Interviewer: The starting design is an antibody Fv against a bacterial DUF4242 domain-containing protein.

Target: MPKFLTFHCEPEKTWEKLEEAYKQLAKETTAVWIRTYYQREKGRRICEWDAPSEESIIVIFKRMCITWEEILSVEEILPMRWR

Starting design: VH: EVQLVQSGPELKKPGASVKVSCKASGYTFNQYLTNWVRQAPGQGLEWMGWIESNSGKPTYADDFKGRFVFSLDTSVSTAYLQISSLKAEDTAVYYCERYPSEDNWGQGTLVTVSS VL: DIQVTQSPSSLSASVGDRVTITCITSTDVKDFLNWYQQKPGKVPKLLISGASTLQPGVPSRFSGSGSGTDFTLTISSLQPEDVATYYCLQYYTLFDTFGQGTKVEIK

Structure prediction before any mutation:
Amino acid sequence: MPKFLTFHCEPEKTWEKLEEAYKQLAKETTAVWIRTYYQREKGRRICEWDAPSEESIIVIFKRMCITWEEILSVEEILPMRWR
Amino acid sequence: EVQLVQSGPELKKPGASVKVSCKASGYTFNQYLTNWVRQAPGQGLEWMGWIESNSGKPTYADDFKGRFVFSLDTSVSTAYLQISSLKAEDTAVYYCERYPSEDNWGQGTLVTVSS
Amino acid sequence: DIQVTQSPSSLSASVGDRVTITCITSTDVKDFLNWYQQKPGKVPKLLISGASTLQPGVPSRFSGSGSGTDFTLTISSLQPEDVATYYCLQYYTLFDTFGQGTKVEIK
Repeated sequence: MPKFLTFHCEPEKTWEKLEEAYKQLAKETTAVWIRTYYQREKGRRICEWDAPSEESIIVIFKRMCITWEEILSVEEILPMRWR
Repeated sequence: EVQLVQSGPELKKPGASVKVSCKASGYTFNQYLTNWVRQAPGQGLEWMGWIESNSGKPTYADDFKGRFVFSLDTSVSTAYLQISSLKAEDTAVYYCERYPSEDNWGQGTLVTVSS
Repeated sequence: DIQVTQSPSSLSASVGDRVTITCITSTDVKDFLNWYQQKPGKVPKLLISGASTLQPGVPSRFSGSGSGTDFTLTISSLQPEDVATYYCLQYYTLFDTFGQGTKVEIK
């Protein structure tokens, strides 16, 4: 499954709104949300996804009224490769 | 305040081209989509597609693949709709809309195509 | 592509009547359906999002219900200012689909 990182800057979004979104994201099965790194002070998030395509993530963002700055297709490089 | 201001009405002959502009203000343009919606006189709303303001990547509804081109100029927070090889049936009001929508529509641009 | 069939295509009712407009989608769209109002000569206005969420500033006589494939917009007591064409929009998939519209008039 291809891996993506999505980048967000939504400083006006309340925790209540984010929590609602997380509850729905956790139920998605086509594009699977793995985790989010959250810089609370600036409202910045980096979300990790396993998904068949960028479009499968965008449709979720569209439905959930989530804005994003960038979506990157990525590969994991783990230090275990050299241990 | 969120605003979307479209270019003025256009009168064109069949076979010509037109470029409609949609200038955005009051929001972070590059974090949103811009939808395009068509309404022929006396007819319903038709979703045409969107352009991603961050990447410039367009998505077109099937009926609008071909002569319809979405583009943008992020330096002036403006989205564009270009229609080439105009036909009489292209006569319509063309709206831009910010996604996610909170009633953020442009005022509409009437494009009239007649001989 | 998801087909959205709106009914009726037009209706005429008296002030104070209860008005019901329906949208049927060809596949399950969960609750990802919006209702819009367009008054003559005006831009569309979002009334209801997510099948049932009333937008700020929209009168409480408007309500939305349904999920899956069957959706309803109800105006509990029609007022003269509700003369408009009403559209549903599914936004479940990457491609949006408007219903064909329902024109509401006063008798």

How does it sit?

Designer: Every structure and outcome here is computed, not measured. Numbering runs sequentially along each chain. The light chain's third loop covers the target helix bearing K62 and R63, with light Y91 and Y92 against R63 and light D96 salt-bridged to K62. The heavy chain's first loop lies along target T67, W68 and E69. This design is our first reference.

Interviewer: Would heavy Q31Y/N54M/Y99W hurt the binder's grip?

Designer: Yes, predicted binding weakens. Heavy Y31 reaches target C9 but gives up glutamine's hydrogen bond to T67, which heavy Y32 also leaves. Heavy M54 meets target E69 and heavy W99 adds target C65, apparently without compensating.

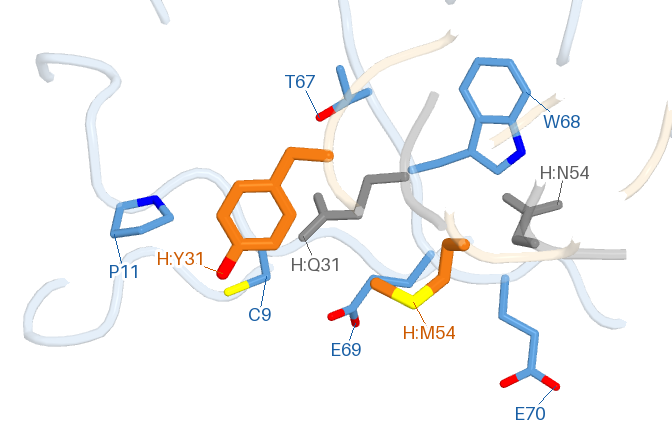
Heavy Q31Y/N54M near target C9, T67 and E69, with old side chains gray, new ones orange and target residues blue. Each close-up shows one of several predicted models, with close polar atoms joined by dashes; only those that persist from model to model count as bonds in the text.

Interviewer: Would ordering light Y91K/Y92V give me a better binder?

Designer: No, a far worse one is predicted. Both tyrosines rest against target R63 in the reference, and the variant cannot be placed reliably. Removing the rings and putting a positive charge beside arginine are plausible causes.

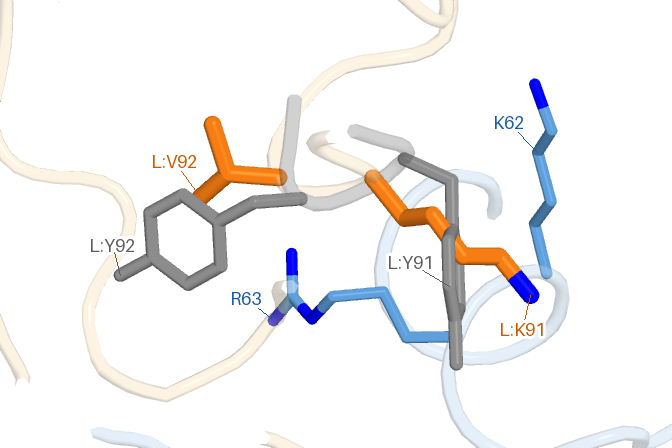
Light Y91K/Y92V near target K62 and R63.

Interviewer: Is binding lower or higher after heavy Q31N/N54Y/K57T?

Designer: Lower, in the prediction. Heavy Y54 gains a hydrogen bond to target E69, but the shorter heavy N31 loses the one to target T67, and heavy T57 drops the salt bridge to target E55. Those losses may outweigh the gain.

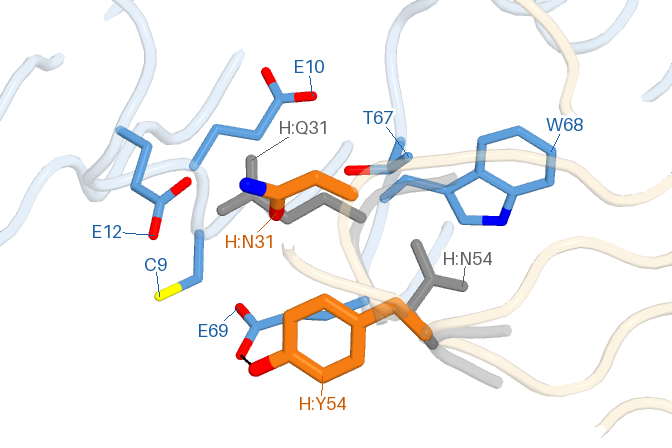
Heavy Q31N/N54Y near target T67 and E69, with the old binder laid onto the new pose.

Interviewer: Explain what heavy Q31E/L33Y/E52N does.

Designer: It enhances predicted binding and becomes the reference. The pose shifts. Heavy E31 trades target T67 for hydrogen bonds to the backbone of E12 and K13. Heavy Y33 lies against target K62, I66 and T67 and bonds to the I66 backbone, whereas leucine touched W68. Heavy N52 removes a negative charge near target E54 and bonds to the W68 backbone. Heavy N54 also reaches the backbone of target C9. Backbone bonding and reduced repulsion probably help, though no single replacement can take the credit.

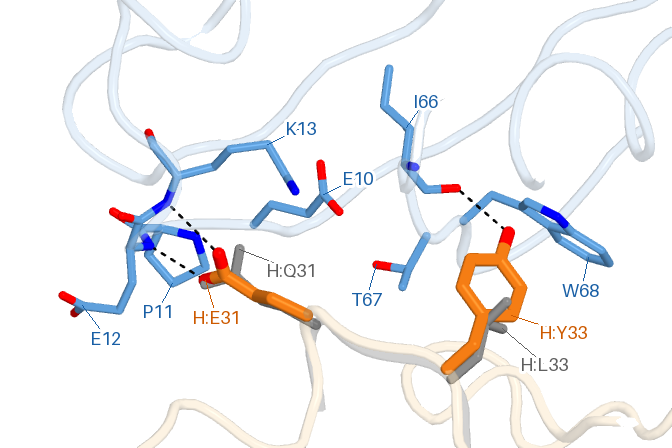
Heavy Q31E/L33Y near target E12, K13 and I66, with the old binder laid onto the new pose.

Interviewer: Would heavy S55W with light Y91I/Y92I hurt the grip?

Designer: Yes, modelled binding falls sharply. Heavy W55 still touches target E69 but loses serine's backbone bond with W68. Light I92 keeps its backbone bond to target R63 without the ring's packing, although light I91 now touches that arginine. Either chain could be responsible.

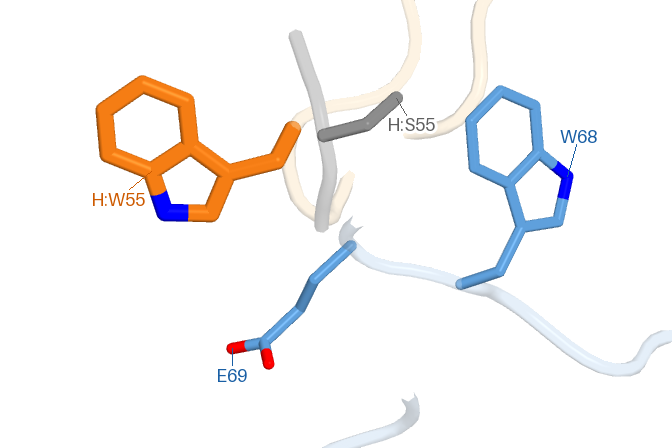
Heavy S55W near target W68 and E69.

Interviewer: Would heavy Y33G/S101D give me a better binder?

Designer: No, a worse one is expected. Glycine has no side chain to replace tyrosine's packing or its bond to target I66. Heavy D101, in the third loop, gains a salt bridge to target K17, seemingly too little in return.

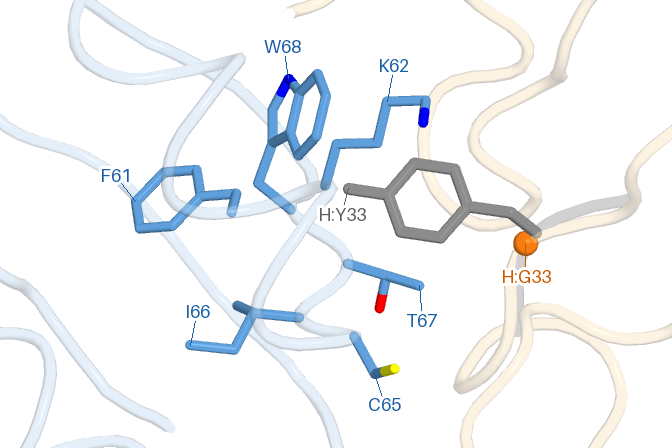
Heavy Y33G near target K62, I66 and T67.

Interviewer: Is binding lower or higher after heavy E31L/S55L with light Y91F?

Designer: Much lower, as computed. Heavy L31 cannot make glutamate's bonds to target E12 and K13, and heavy L55 loses the backbone bond with target W68. Light F91, like the tyrosine, only grazes target R63. The missing hydrogen bonds offer the most visible explanation.

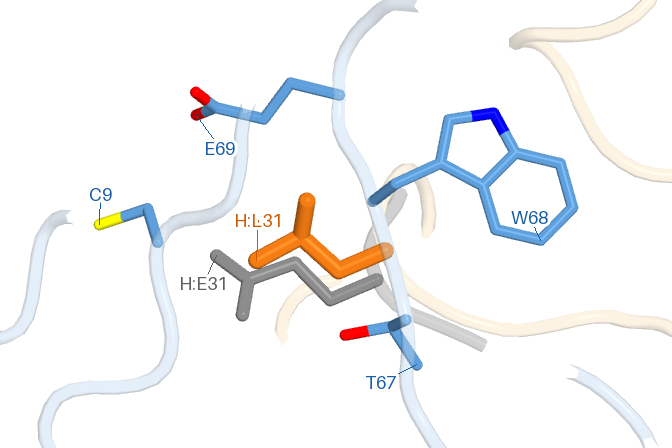
Heavy E31L near target C9 and T67, with the old binder laid onto the new pose.

Interviewer: What does heavy Y99Q with light F32E do?

Designer: It impairs predicted binding. Heavy Q99 retains target C65 but loses both packing and a hydrogen bond at K62. Light E32, in the first loop, retains target R63 but loses M64. Flexible polar side chains may cover this helix less well than rings.

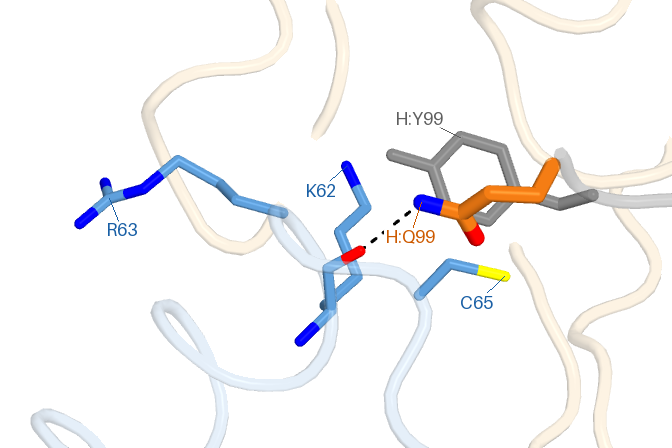
Heavy Y99Q near target K62, R63 and C65.

Interviewer: Would heavy N54M with light L94N hurt the grip?

Designer: Yes, it is predicted to weaken greatly. Heavy M54 offers only packing where asparagine hydrogen-bonds to target T67 and the C9 backbone. Light N94 keeps target V59 but loses leucine's contact with E55 and I58. This suggests the first site prefers a polar group and the second a greasy one.

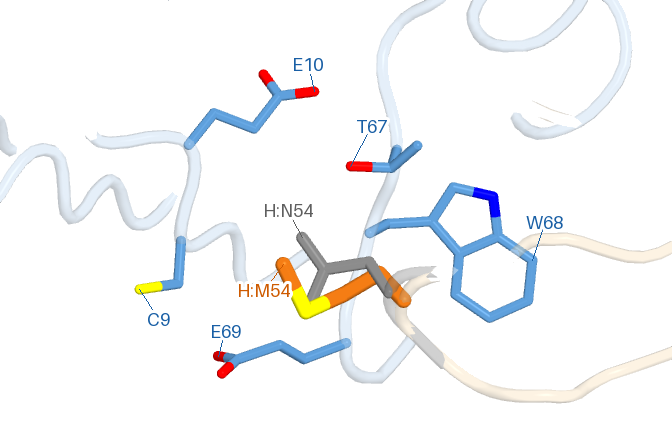
Heavy N54M near target C9, T67 and W68.

Interviewer: Would ordering heavy N54I/P100T with light D96H get me a better binder?

Designer: No, the prediction is far worse. No trustworthy pose emerges, so I can only reason from what is removed: heavy N54's hydrogen bonds, heavy P100's contact with target C65, and light D96's salt bridge to target K62.

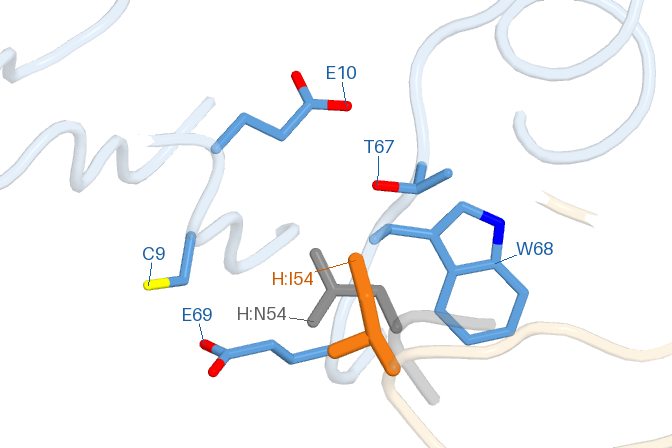
Heavy N54I near target C9 and T67, with the variant laid onto the earlier design's pose.

Interviewer: Is binding lower or higher after heavy Y33L/E102D?

Designer: Neither; it is predicted to be essentially the same, so the reference stays. Heavy L33 keeps target K62 but loses I66 and T67. Heavy W50 and N52 gain packing against target W68, which may compensate. Heavy position 102 has no stable contact either way.

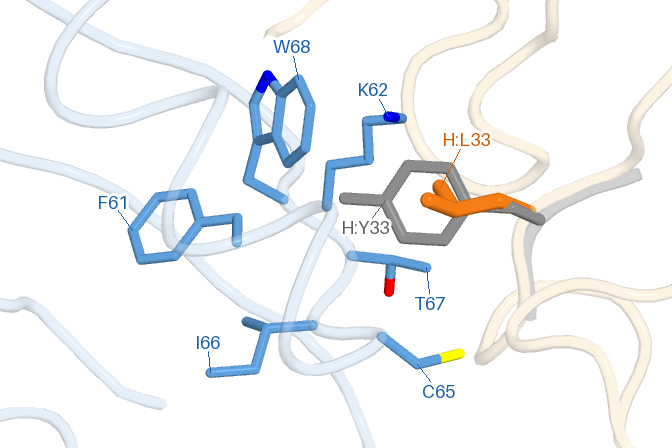
Heavy Y33L near target K62, I66 and T67.

Interviewer: Explain what heavy Y33L does alongside light F32W/Y92I.

Designer: That combination impairs modelled binding. Heavy L33 again keeps only target K62, light W32 loses target M64, and light I92 stops packing against target R63. Heavy S55 and K57 also leave target W68. Since the leucine is tolerated in the previous trial, suspicion falls on the light replacements.

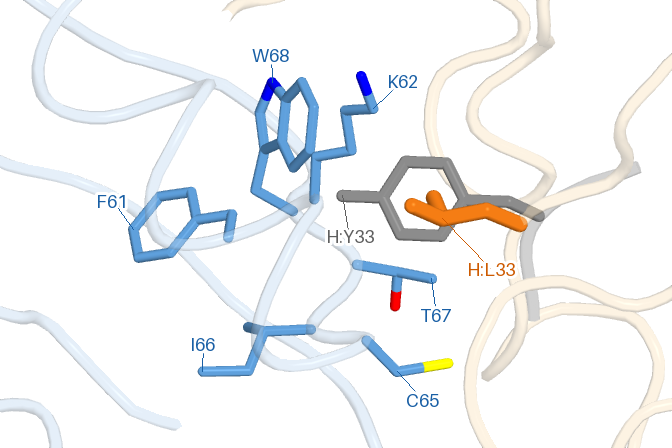
Heavy Y33L near target K62, C65 and W68.

Interviewer: Would heavy Y33M with light F32D/Y92E hurt the grip?

Designer: Yes, severely, by prediction. Both new acids form salt bridges with target R63, but the aromatic packing on R63 and M64 goes, and light K30 ends up near that arginine's like charge. Heavy M33 also loses the bond to target I66. Charge pairing seems a poor substitute for the rings.

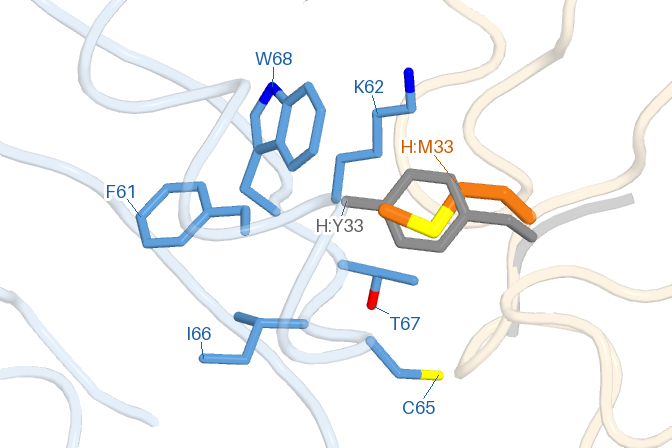
Heavy Y33M near target I66, T67 and W68.

Interviewer: Would light Y91R/Y92W/T93L give me a better binder?

Designer: No, a much worse one is expected. Its pose is too uncertain to read. In the reference, light Y92 holds target R63 while its two neighbors only brush the helix. A new arginine might repel target R63, or the loop might change shape.

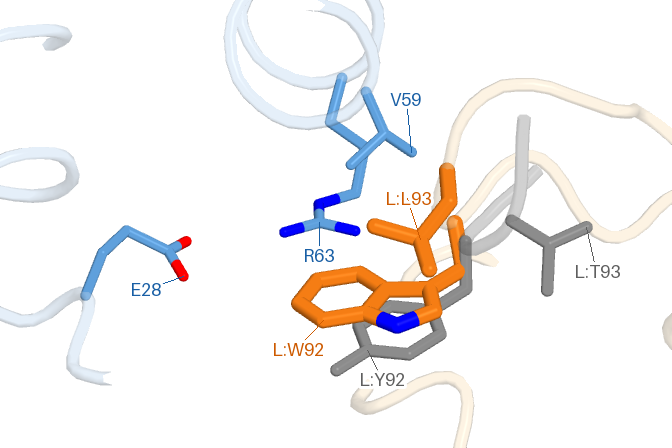
Light Y92W/T93L near target V59 and R63, with the variant laid onto the earlier design's pose.

Interviewer: Is binding lower or higher after heavy Y99F with light L94M?

Designer: Higher in the prediction, and this becomes the reference. Light M94 touches target E55, I58 and V59, as leucine did, and light Y91 regains target R63. Heavy F99 loses the hydrogen bond to target K62 and most of its packing. Methionine may fit the helix better, but the contacts do not clearly explain the gain.

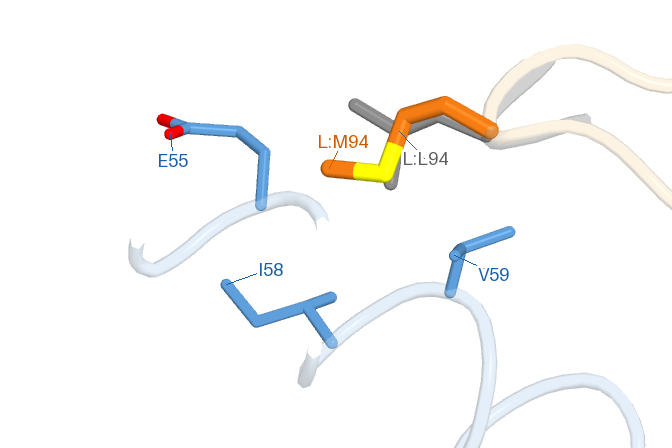
Light L94M near target E55, I58 and V59.

Interviewer: What does heavy N30T/Y32D/S55N do to binding?

Designer: It enhances computed binding and is carried forward as the reference. Heavy N55 hydrogen-bonds to the backbone of target W68 and E69, where serine's backbone bonded only to W68. Heavy T30 loses a backbone bond to target T67, and heavy D32 keeps the contact with target C65. The new amide is a plausible contributor, though it is not tested alone.

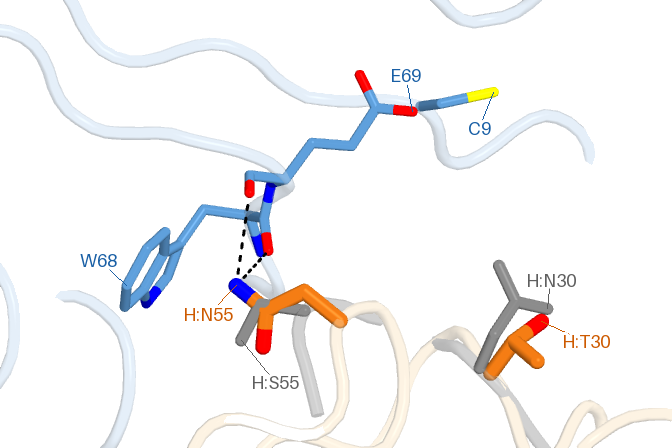
Heavy N30T/S55N near target C9, W68 and E69.

Interviewer: Would heavy N54E/S101R hurt the grip?

Designer: Yes, binding is expected to weaken. Heavy E54 keeps the bonds to target C9 and T67 and adds one to W68, but brings a negative charge close to target E10 and E69. Heavy R101 touches target C65, as serine does. Repulsion may outweigh the added contact.

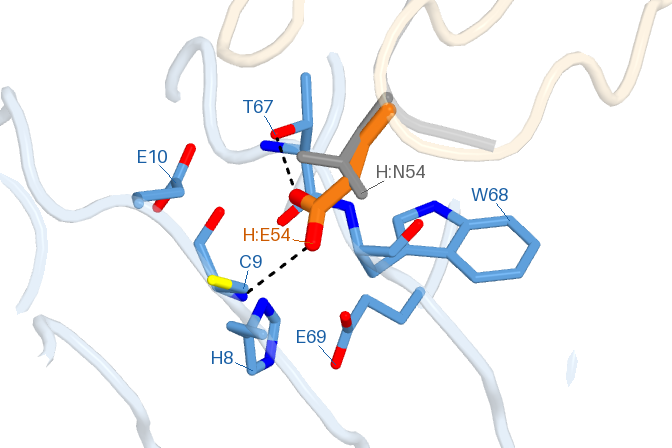
Heavy N54E near target C9, E10, T67 and E69.

Interviewer: Would ordering heavy N55E with light Y91S give me a better binder?

Designer: No, a far worse one, as modelled. Heavy E55 still bonds to target W68 but loses the bond to E69, and heavy K57 loses a salt bridge to target E54. Light position 91 makes little contact before or after, so any cost there may lie in supporting its loop.

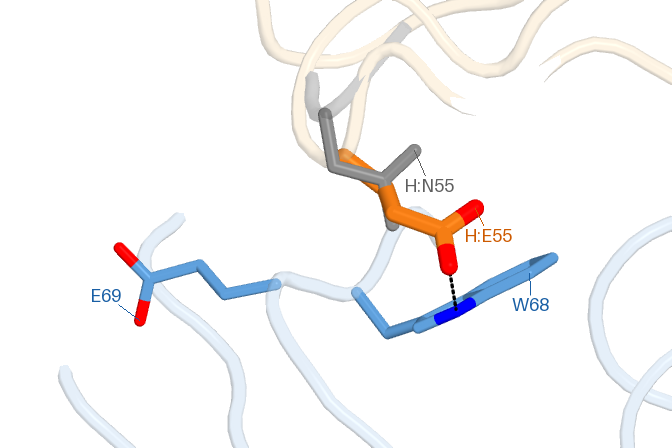
Heavy N55E near target W68 and E69.

Interviewer: Which design comes out best overall?

Designer: The one carrying heavy N30T/Q31E/Y32D/L33Y/E52N/S55N/Y99F and light L94M. It is predicted to bind far better than the start, with a confidently modelled interface.

Final design: VH: EVQLVQSGPELKKPGASVKVSCKASGYTFTEDYTNWVRQAPGQGLEWMGWINSNNGKPTYADDFKGRFVFSLDTSVSTAYLQISSLKAEDTAVYYCERFPSEDNWGQGTLVTVSS VL: DIQVTQSPSSLSASVGDRVTITCITSTDVKDFLNWYQQKPGKVPKLLISGASTLQPGVPSRFSGSGSGTDFTLTISSLQPEDVATYYCLQYYTMFDTFGQGTKVEIK

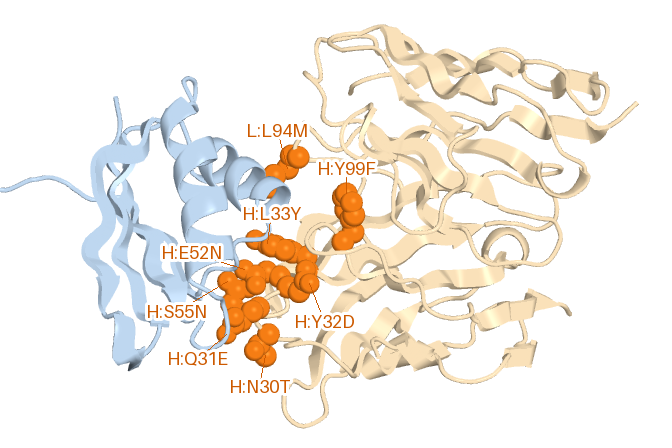
The final complex, with the target pale blue, the binder pale orange and side chains that differ from the start as orange spheres.

Interviewer: What does this target want from a binder?

Designer: The predictions favor hydrogen bonds to its exposed backbone: glutamate at heavy 31 for target E12 and K13, and asparagines at heavy 52, 54 and 55 for target C9, W68 and E69. Tyrosine at heavy 33 spans target K62 to T67, though leucine appears tolerable.

On the helix, they favor light F32 and Y92 against target R63, methionine at light 94 against target I58 and V59, and phenylalanine nearby at heavy 99. Heavy W50 and P100 cover target K62, while heavy K57 pairs with target E54. They also favor keeping light Y91: despite its sparse contact, every trial replacing it fares far worse.

They argue against bulky, greasy or acidic replacements at heavy 54 and 55, glycine at heavy 33, and trading the light chain's rings for charges. Every trial combines replacements, so each preference remains an inference.